User: The target is a thioredoxin-like fold domain-containing protein from a hydrothermal vent metagenome.

Target sequence: MRVNIQLILGKQTTQSQATQNIWQSTCDDMALSLQVASTENEDGQLLVETLALRTLPALVVDSRVIAVGHPDKISATKILQSLKEKN

Starting antibody Fv, numbered sequentially along each chain: VH: EVQLVESGGGLVQPGGSLRLSCAASGFIFDFFYIHWVRQAPGKGLEWVASIHLLFDKISYADSVKGRFTISADTSKNTAYLQMNSLRAEDTAVYYCARTPYSPGPFILLDGPNNYYWGQGTLVTVSS VL: DIQMTQSPSSLSASVGDRVTITCRASQSIGNYVAWYQQKPGKAPKLLIYSATSLQSGVPSRFSGSRSGTDFTLTISSLQPEDFATYYCQQDYRGTLTFGQGTKVEIK

Modelled complex:
Amino acid sequence: MRVNIQLILGKQTTQSQATQNIWQSTCDDMALSLQVASTENEDGQLLVETLALRTLPALVVDSRVIAVGHPDKISATKILQSLKEKN
Amino acid sequence: EVQLVESGGGLVQPGGSLRLSCAASGFIFDFFYIHWVRQAPGKGLEWVASIHLLFDKISYADSVKGRFTISADTSKNTAYLQMNSLRAEDTAVYYCARTPYSPGPFILLDGPNNYYWGQGTLVTVSS
Amino acid sequence: DIQMTQSPSSLSASVGDRVTITCRASQSIGNYVAWYQQKPGKAPKLLIYSATSLQSGVPSRFSGSRSGTDFTLTISSLQPEDFATYYCQQDYRGTLTFGQGTKVEIK
Repeated sequence: MRVNIQLILGKQTTQSQATQNIWQSTCDDMALSLQVASTENEDGQLLVETLALRTLPALVVDSRVIAVGHPDKISATKILQSLKEKN
Repeated sequence: EVQLVESGGGLVQPGGSLRLSCAASGFIFDFFYIHWVRQAPGKGLEWVASIHLLFDKISYADSVKGRFTISADTSKNTAYLQMNSLRAEDTAVYYCARTPYSPGPFILLDGPNNYYWGQGTLVTVSS
Repeated sequence: DIQMTQSPSSLSASVGDRVTITCRASQSIGNYVAWYQQKPGKAPKLLIYSATSLQSGVPSRFSGSRSGTDFTLTISSLQPEDFATYYCQQDYRGTLTFGQGTKVEIK
């Protein structure tokens, strides 16, 4: 199964790194690939503009914003499990 | 094209029962709160009940606890409101509404438009 | 339960007026406030979500603001189509609570 999962980060902070670690760990547990971008680079800036993102960090699946903010590991797992089951 | 379509309203006698349905399409059903909100003739909006399937959250307004039950069937993308022991004051238009899951540290979404209302179904409780 | 105390209950205004409607939450709810417009016989229409965010397709004369637990809807220049009833609504943690409504009437 292949889904396009992207995490778009704002400024690099301790909290944004913790959120990245949670999404990455959750994807790893489920054999899902995660692409990460940051608004500190042109790729992240383009994604924010293209997807009209208002709040970061944002998890985007197949070009749809699914979650914004800082979920814990249990919540991230439930979210990705639900998406995986629908594929 | 998110849609919420309410059905099941009608005329019922006091003490009777009705089951309302909210058929949903165009979004990831279990990611959102689904709410029932009612409006008595000439009155304001009153929240009735909410369900979130992914995180197993159910809540009721005090005025309906013990009489109404909210449920959902993910395979049909449909939420339900079972209304028992109906009273005259339950007479209202019942709306189905969808809102994001927002537990504080994060918000669960599906694209850009995350607040939707159906057109409502009328429940009249009258002898 | 989280209570939303909305004021005023009604107001009379003329086209072009600046209109301000307020809601106070009974506890801290962050930015989880929406504002709705409702005309007779119609479902509520979302104007503002997350306290300050303008819904797509809503005229820019509508704006929302927050100060602590106080929330404000402002119409900068009232238009004929804006005569309606307005509701604030919180959606913090899965309950919805509505203000009592504000009827905006033509003067």

Advisor: All structures and effects here are computed predictions, with no binding measurements behind them.

User: With H: and L: marking the antibody's heavy and light chains, and target residues unprefixed, could H:P103S give a tighter hold?

Advisor: Yes, the predicted hold is tighter, and this mutant becomes the template. Neither residue at this CDR-H3 position makes steady target contact, but L:Y49 gains a hydrogen bond to R54. Removing proline's backbone constraint may let the loop settle differently.

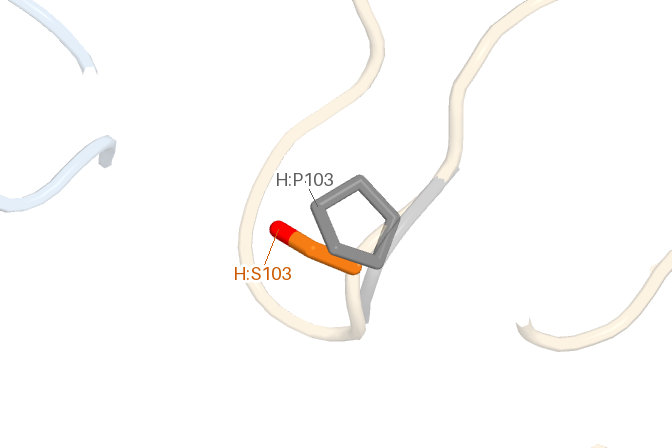
H:P103S has no target residue close enough to draw; close-ups show old side chains gray, new ones orange and target residues blue. In every panel, a dashed line is a polar contact in that particular model; the text goes by what most predictions agree on, which may be fewer bonds.

User: Does H:G26Q/H:L54E/H:L109M/H:D110N lose affinity?

Advisor: Yes, predicted affinity falls sharply, and no reliable placement emerges. In the template, H:L54 touches K78 and I79, H:L109 lies against V65 and V68, and H:D110 forms a salt bridge with R64, while H:G26 has no steady contact. Neutral asparagine cannot keep that bridge, but no substitution can be blamed individually.

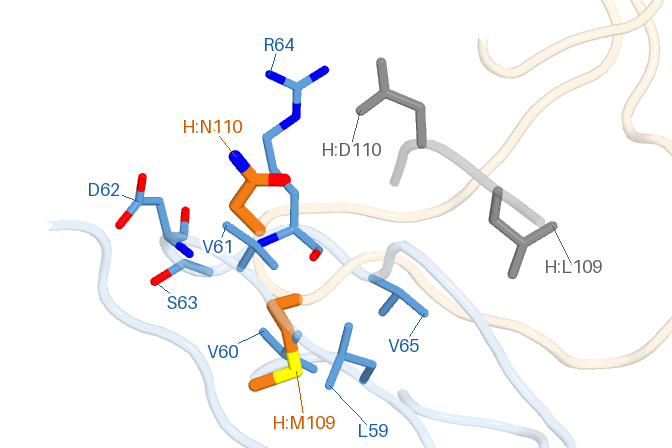
H:L109M and H:D110N, overlaid on the template's pose, near target residues L59 to V65.

User: I'm curious whether H:L54F leaves the target bound more firmly.

Advisor: No, much less firmly in the prediction. This CDR-H2 phenylalanine keeps leucine's contacts with K78 and I79, reaches S82 and adds a backbone hydrogen bond to K78. However, the hydrogen bonds from H:D30 to S82 and L:Y49 to R54 disappear. The ring may fit against the helix only by disturbing other contacts.

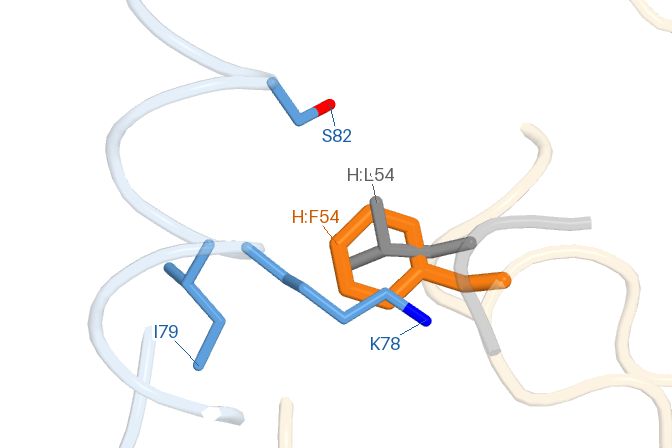
H:L54F beside target residues K78, I79 and S82.

User: Could L:V33L tighten the hold?

Advisor: No, the modelled hold stays similar, so the template is unchanged. Neither valine nor leucine at this CDR-L1 position steadily touches the target.

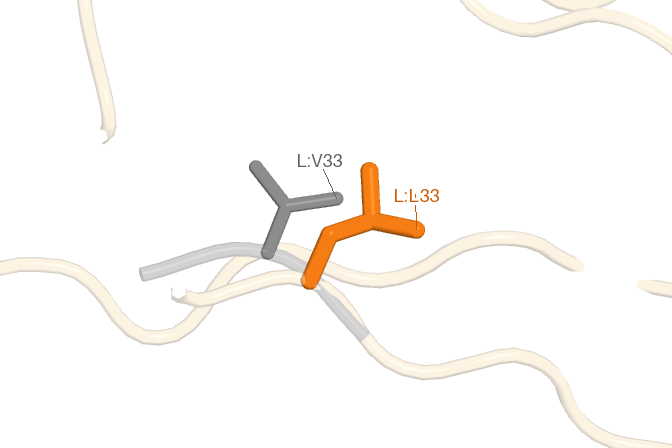
L:V33L, with no target residue near enough to draw.

User: Does H:L54F/H:F55L/H:L109G/H:D110P lose affinity?

Advisor: Yes, a large loss is predicted, with no trustworthy binding mode. Besides repeating H:L54F, it removes the H:F55 ring from S75 and K78, the H:L109 side chain from V65 and V68, and the charge facing R64. Glycine and proline might also unsettle the backbone pairing with the target's strand.

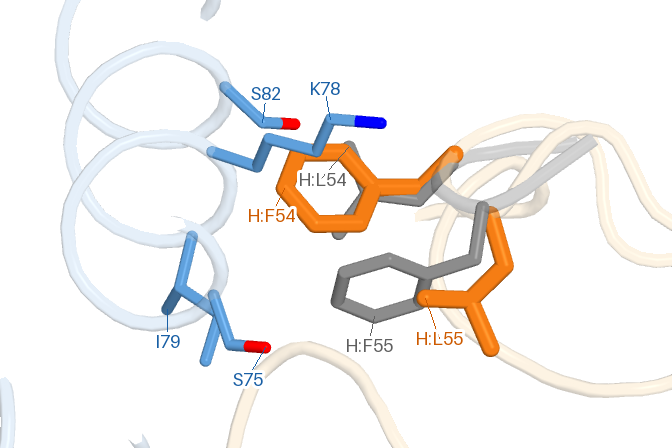
H:L54F and H:F55L, overlaid on the template's pose, with target residues S75, K78, I79 and S82.

User: Does H:F106R bind more firmly than the template?

Advisor: No, far less firmly by prediction, and its placement is uncertain. H:F106 in CDR-H3 rests against G69, H70, P71 and S75. A flexible, charged arginine probably cannot replace the nonpolar ring where that loop meets the helix.

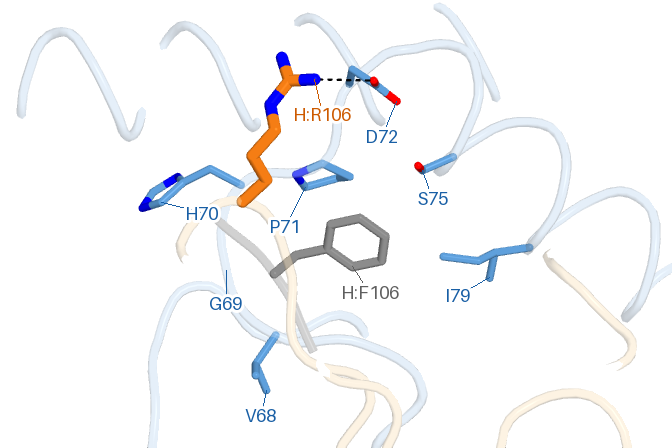
H:F106R with target residues V68 to D72, S75 and I79.

User: Could H:L54Y give a tighter hold?

Advisor: No, the computed hold is much looser, without a dependable pose. Tyrosine, like phenylalanine, performs far below leucine, which suggests that the site on K78 and I79 suits a compact aliphatic side chain better than a ring.

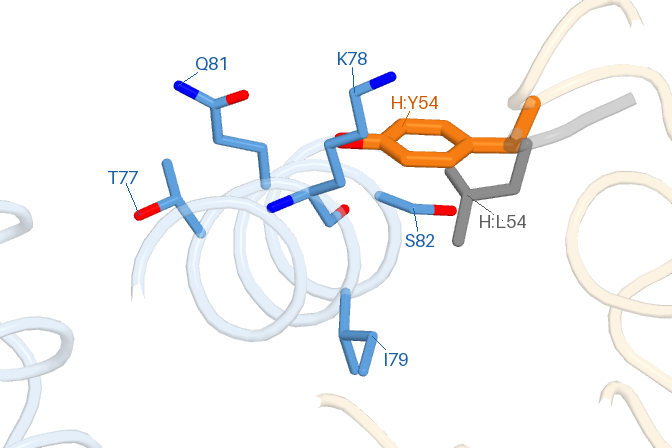
H:L54Y, overlaid on the template's pose, with target residues T77, K78, I79, Q81 and S82.

User: Is affinity lost with H:I28V/H:F31Y/H:L54F/H:L108I?

Advisor: Yes, predicted affinity drops steeply, and the pose is unresolved. In the template, H:I28 touches K86, H:F31 covers I66, I79, S82 and L83, and H:L108 meets I66 and I79. These substitutions reshape a largely hydrophobic cluster, but H:L54F alone could explain the drop.

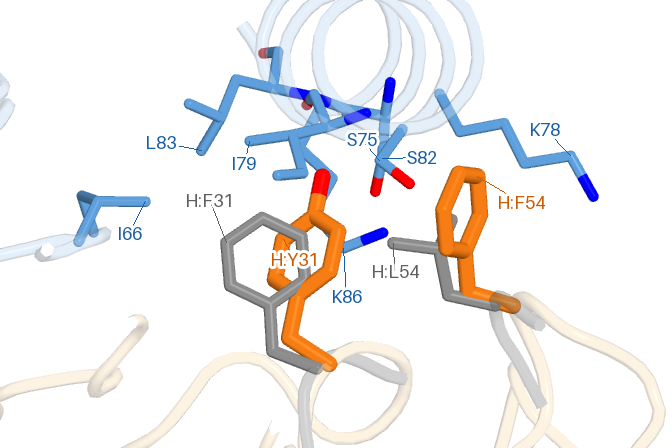
H:F31Y and H:L54F, overlaid on the template's pose, with target residues including I66, K78, I79 and L83.

User: I wonder whether H:F31K/H:P105D/H:I107V/L:Y49E holds the target more firmly.

Advisor: Yes, more firmly in the prediction, making it the new template. Where proline had only a backbone hydrogen bond with H70, H:D105 lies against that histidine and hydrogen-bonds to its side chain and backbone. H:V107 keeps isoleucine's backbone bond and side-chain contact with V68. H:F106 shifts from G69 and S75 toward A67 and I79, and H:D110 adds a backbone bond to R64.

Meanwhile, H:K31 only grazes I66, H:L108 loses I66, and framework residue L:E49 barely reaches R54, giving up tyrosine's hydrogen bond. The H70 contacts may help, but no substitution is isolated.

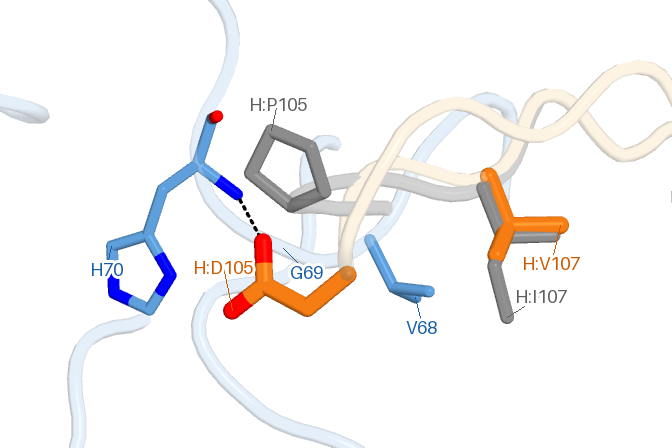
H:P105D and H:I107V with target residues V68, G69 and H70.

User: Could H:K31V/H:D105H/H:F106V/H:L108M tighten the hold?

Advisor: No, a far looser hold is predicted, with no credible placement. The mutant replaces the aspartate bonded to H70, the ring against A67, H70, P71 and I79, and the leucine on I79. Valine is probably too small to cover the ring's site, though the effects are inseparable.

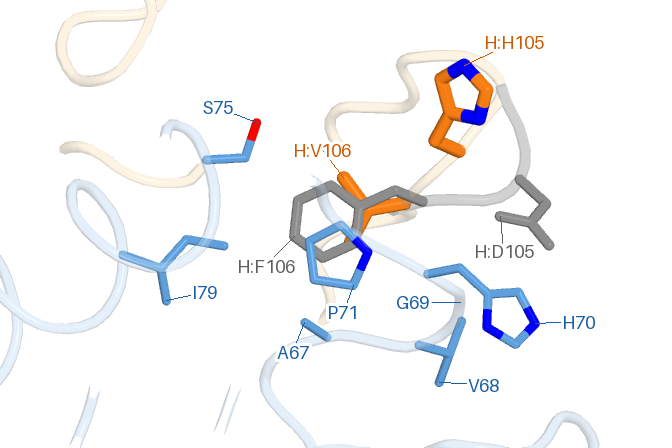
H:F106V and H:D105H with target residues A67 to P71, S75 and I79.

User: Does H:K31R/H:L54H/H:V107Y/H:D110S lose affinity?

Advisor: Yes, heavily in the model, and no pose is well supported. H:K31 has little contact to lose, but histidine replaces the leucine on K78, I79 and S82, tyrosine adds bulk at V68, and serine cannot form the R64 salt bridge. Any of these could contribute.

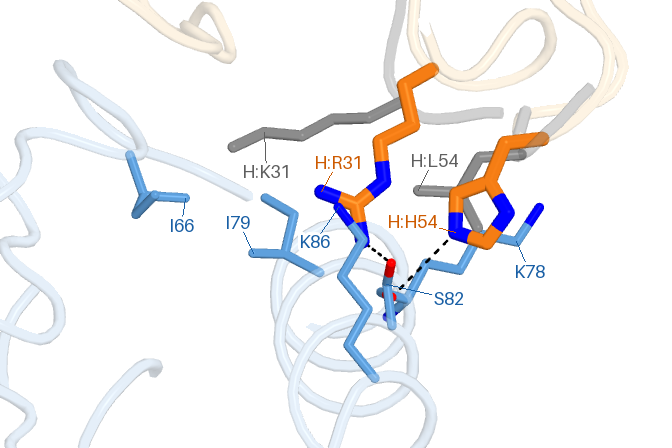
H:L54H and H:K31R with target residues I66, K78, I79, S82 and K86.

User: Does H:K31F leave the target bound more firmly?

Advisor: Yes, the predicted binding is firmer, and this becomes the template. Lysine merely brushes I66, whereas the restored CDR-H1 phenylalanine nestles against I66, I79 and L83, a hydrophobic patch well suited to a ring. H:F106 returns to G69 and S75, H:F55 loses a contact with I79, and H:D105 reverts to backbone pairing with H70. The earlier gain therefore probably comes despite H:F31K.

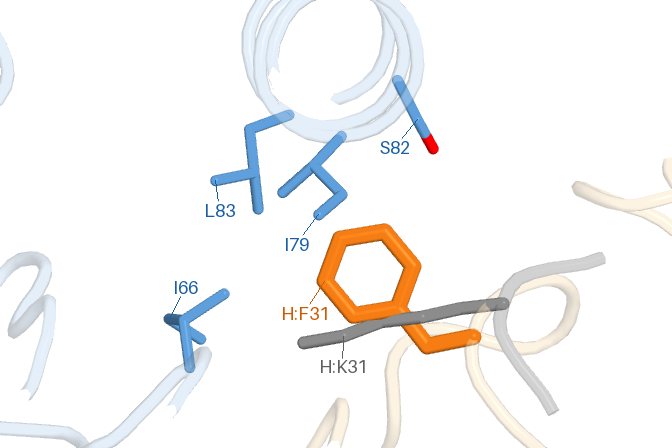
H:K31F with target residues I66, I79, S82 and L83.

User: Could H:D56R/H:F106V/H:L108R/H:L109F give a tighter hold?

Advisor: No, the predicted hold is much looser and the placement unreliable. H:D56 hardly touches K78, but arginine there brings like charges together. H:L108R puts a charge where leucine meets I66 and I79, H:F106V removes the ring from P71, and H:L109F adds bulk at V68. The individual costs are unknown.

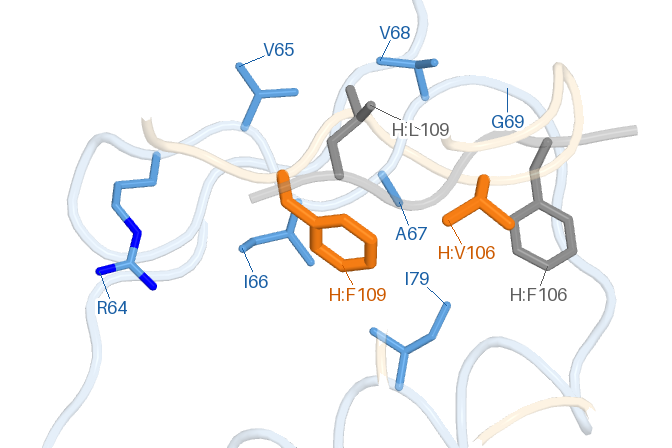
H:F106V and H:L109F, overlaid on the template's pose, with target residues R64 to G69 and I79.

User: Does H:I28Q/H:L54W/H:F55Q/H:F106L lose affinity?

Advisor: Yes, the computed loss is large. H:Q28 keeps the K86 contact and hydrogen-bonds to the S82 backbone, while H:W54 extends to S75. However, H:Q55 loses phenylalanine's contacts with S75 and K78, H:L106 keeps P71 but trades G69 and S75 for I79, and the salt bridge between H:D30 and K86 breaks. The new contacts apparently cannot compensate.

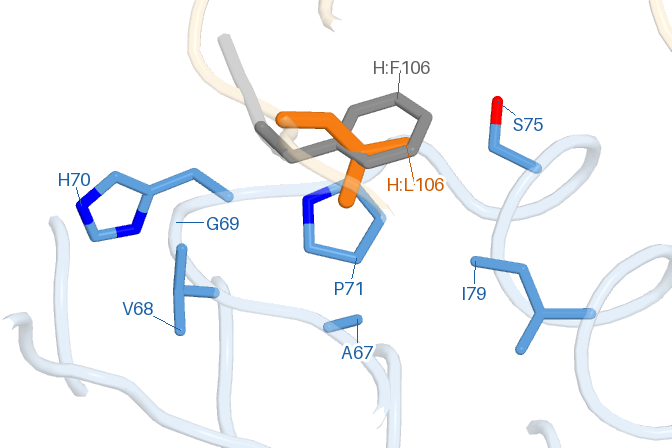
H:F106L with target residues A67 to P71, S75 and I79.

User: Is the target held more firmly with H:V107I?

Advisor: No, about as firmly in the prediction, so the template keeps valine. Both β-branched residues touch V68 and pair with its backbone. Nearby, H:D105 swaps its backbone pairing for a side-chain bond with H70, and H:F106 trades G69 for I79. This suggests that H:I107V contributes little to the earlier gain.

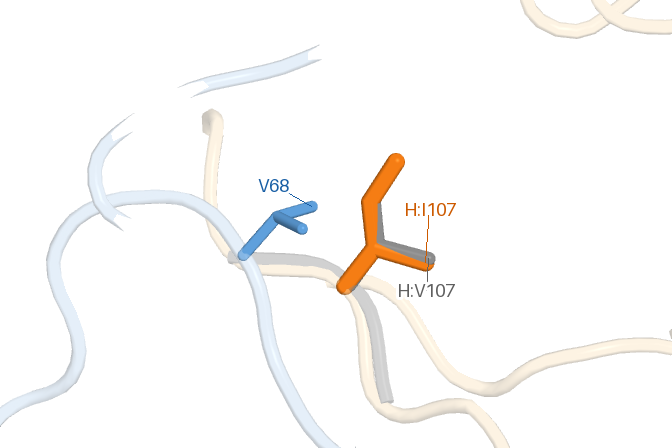
H:V107I beside target residue V68.

User: Could H:I28V/H:F106L/H:D110N/H:G111D tighten the hold?

Advisor: No, the modelled hold is far looser. H:V28 still touches K86, but H:L106 retains only P71, H:N110 loses the R64 salt bridge, and H:D111 loses glycine's backbone hydrogen bond with V65. H:D105 gains a bond to Q15, which apparently cannot offset the combined weakening along CDR-H3.

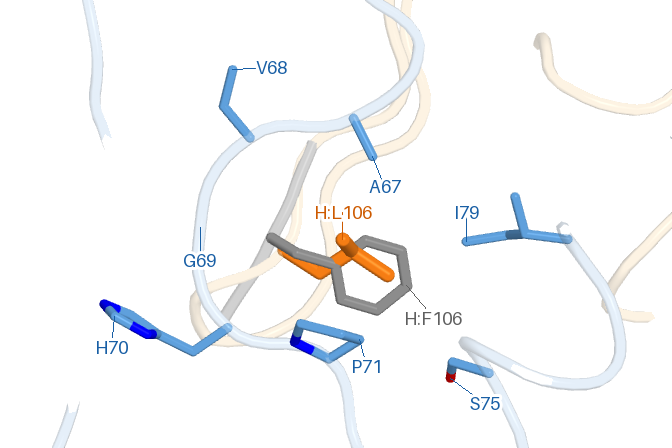
H:F106L with target residues A67 to P71, S75 and I79.

User: Which design is best overall, and what does this target want?

Advisor: The best carries H:P103S/H:P105D/H:I107V/L:Y49E. It is predicted to bind far better than the start, with a confidently modelled interface.

Final sequence: VH: EVQLVESGGGLVQPGGSLRLSCAASGFIFDFFYIHWVRQAPGKGLEWVASIHLLFDKISYADSVKGRFTISADTSKNTAYLQMNSLRAEDTAVYYCARTPYSSGDFVLLDGPNNYYWGQGTLVTVSS VL: DIQMTQSPSSLSASVGDRVTITCRASQSIGNYVAWYQQKPGKAPKLLIESATSLQSGVPSRFSGSRSGTDFTLTISSLQPEDFATYYCQQDYRGTLTFGQGTKVEIK

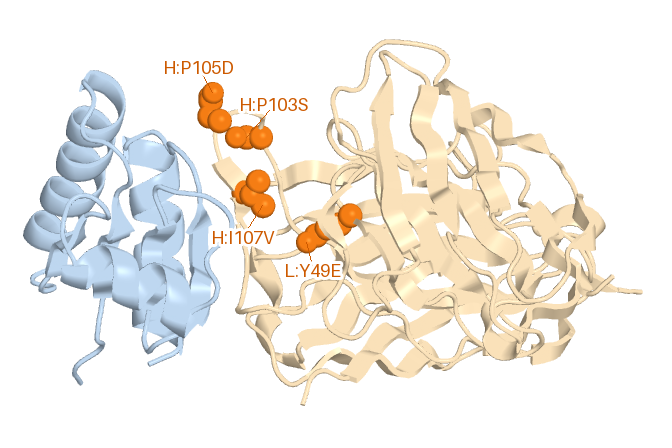
The final complex, with the target pale blue, the binder pale orange and side chains that differ from the start as orange spheres.

The predictions favor a CDR-H3 that runs along the target's strand and adjoining loop, with backbone hydrogen bonds from H:D105 to H70, H:V107 to V68, H:L109 to I66 and H:G111 to V65. Valine and isoleucine serve equally at H:107. Serine is preferred to proline at H:103, probably indirectly, while H:P105D and L:Y49E are supported only as part of a combination.

Single substitutions favor phenylalanine at H:31 against I66, I79 and L83, phenylalanine at H:106 against G69, P71 and S75, and leucine at H:54 against K78 and I79. The best design also keeps nonpolar H:I28, H:F55, H:L108 and H:L109, and salt bridges from H:D30 to K86 and H:D110 to R64, though none of these is varied alone.

The predictions argue against aromatic rings at H:54 and positive charge at H:31 or H:106. Less directly, they discourage shrinking H:F106 or removing the negative charge at H:110.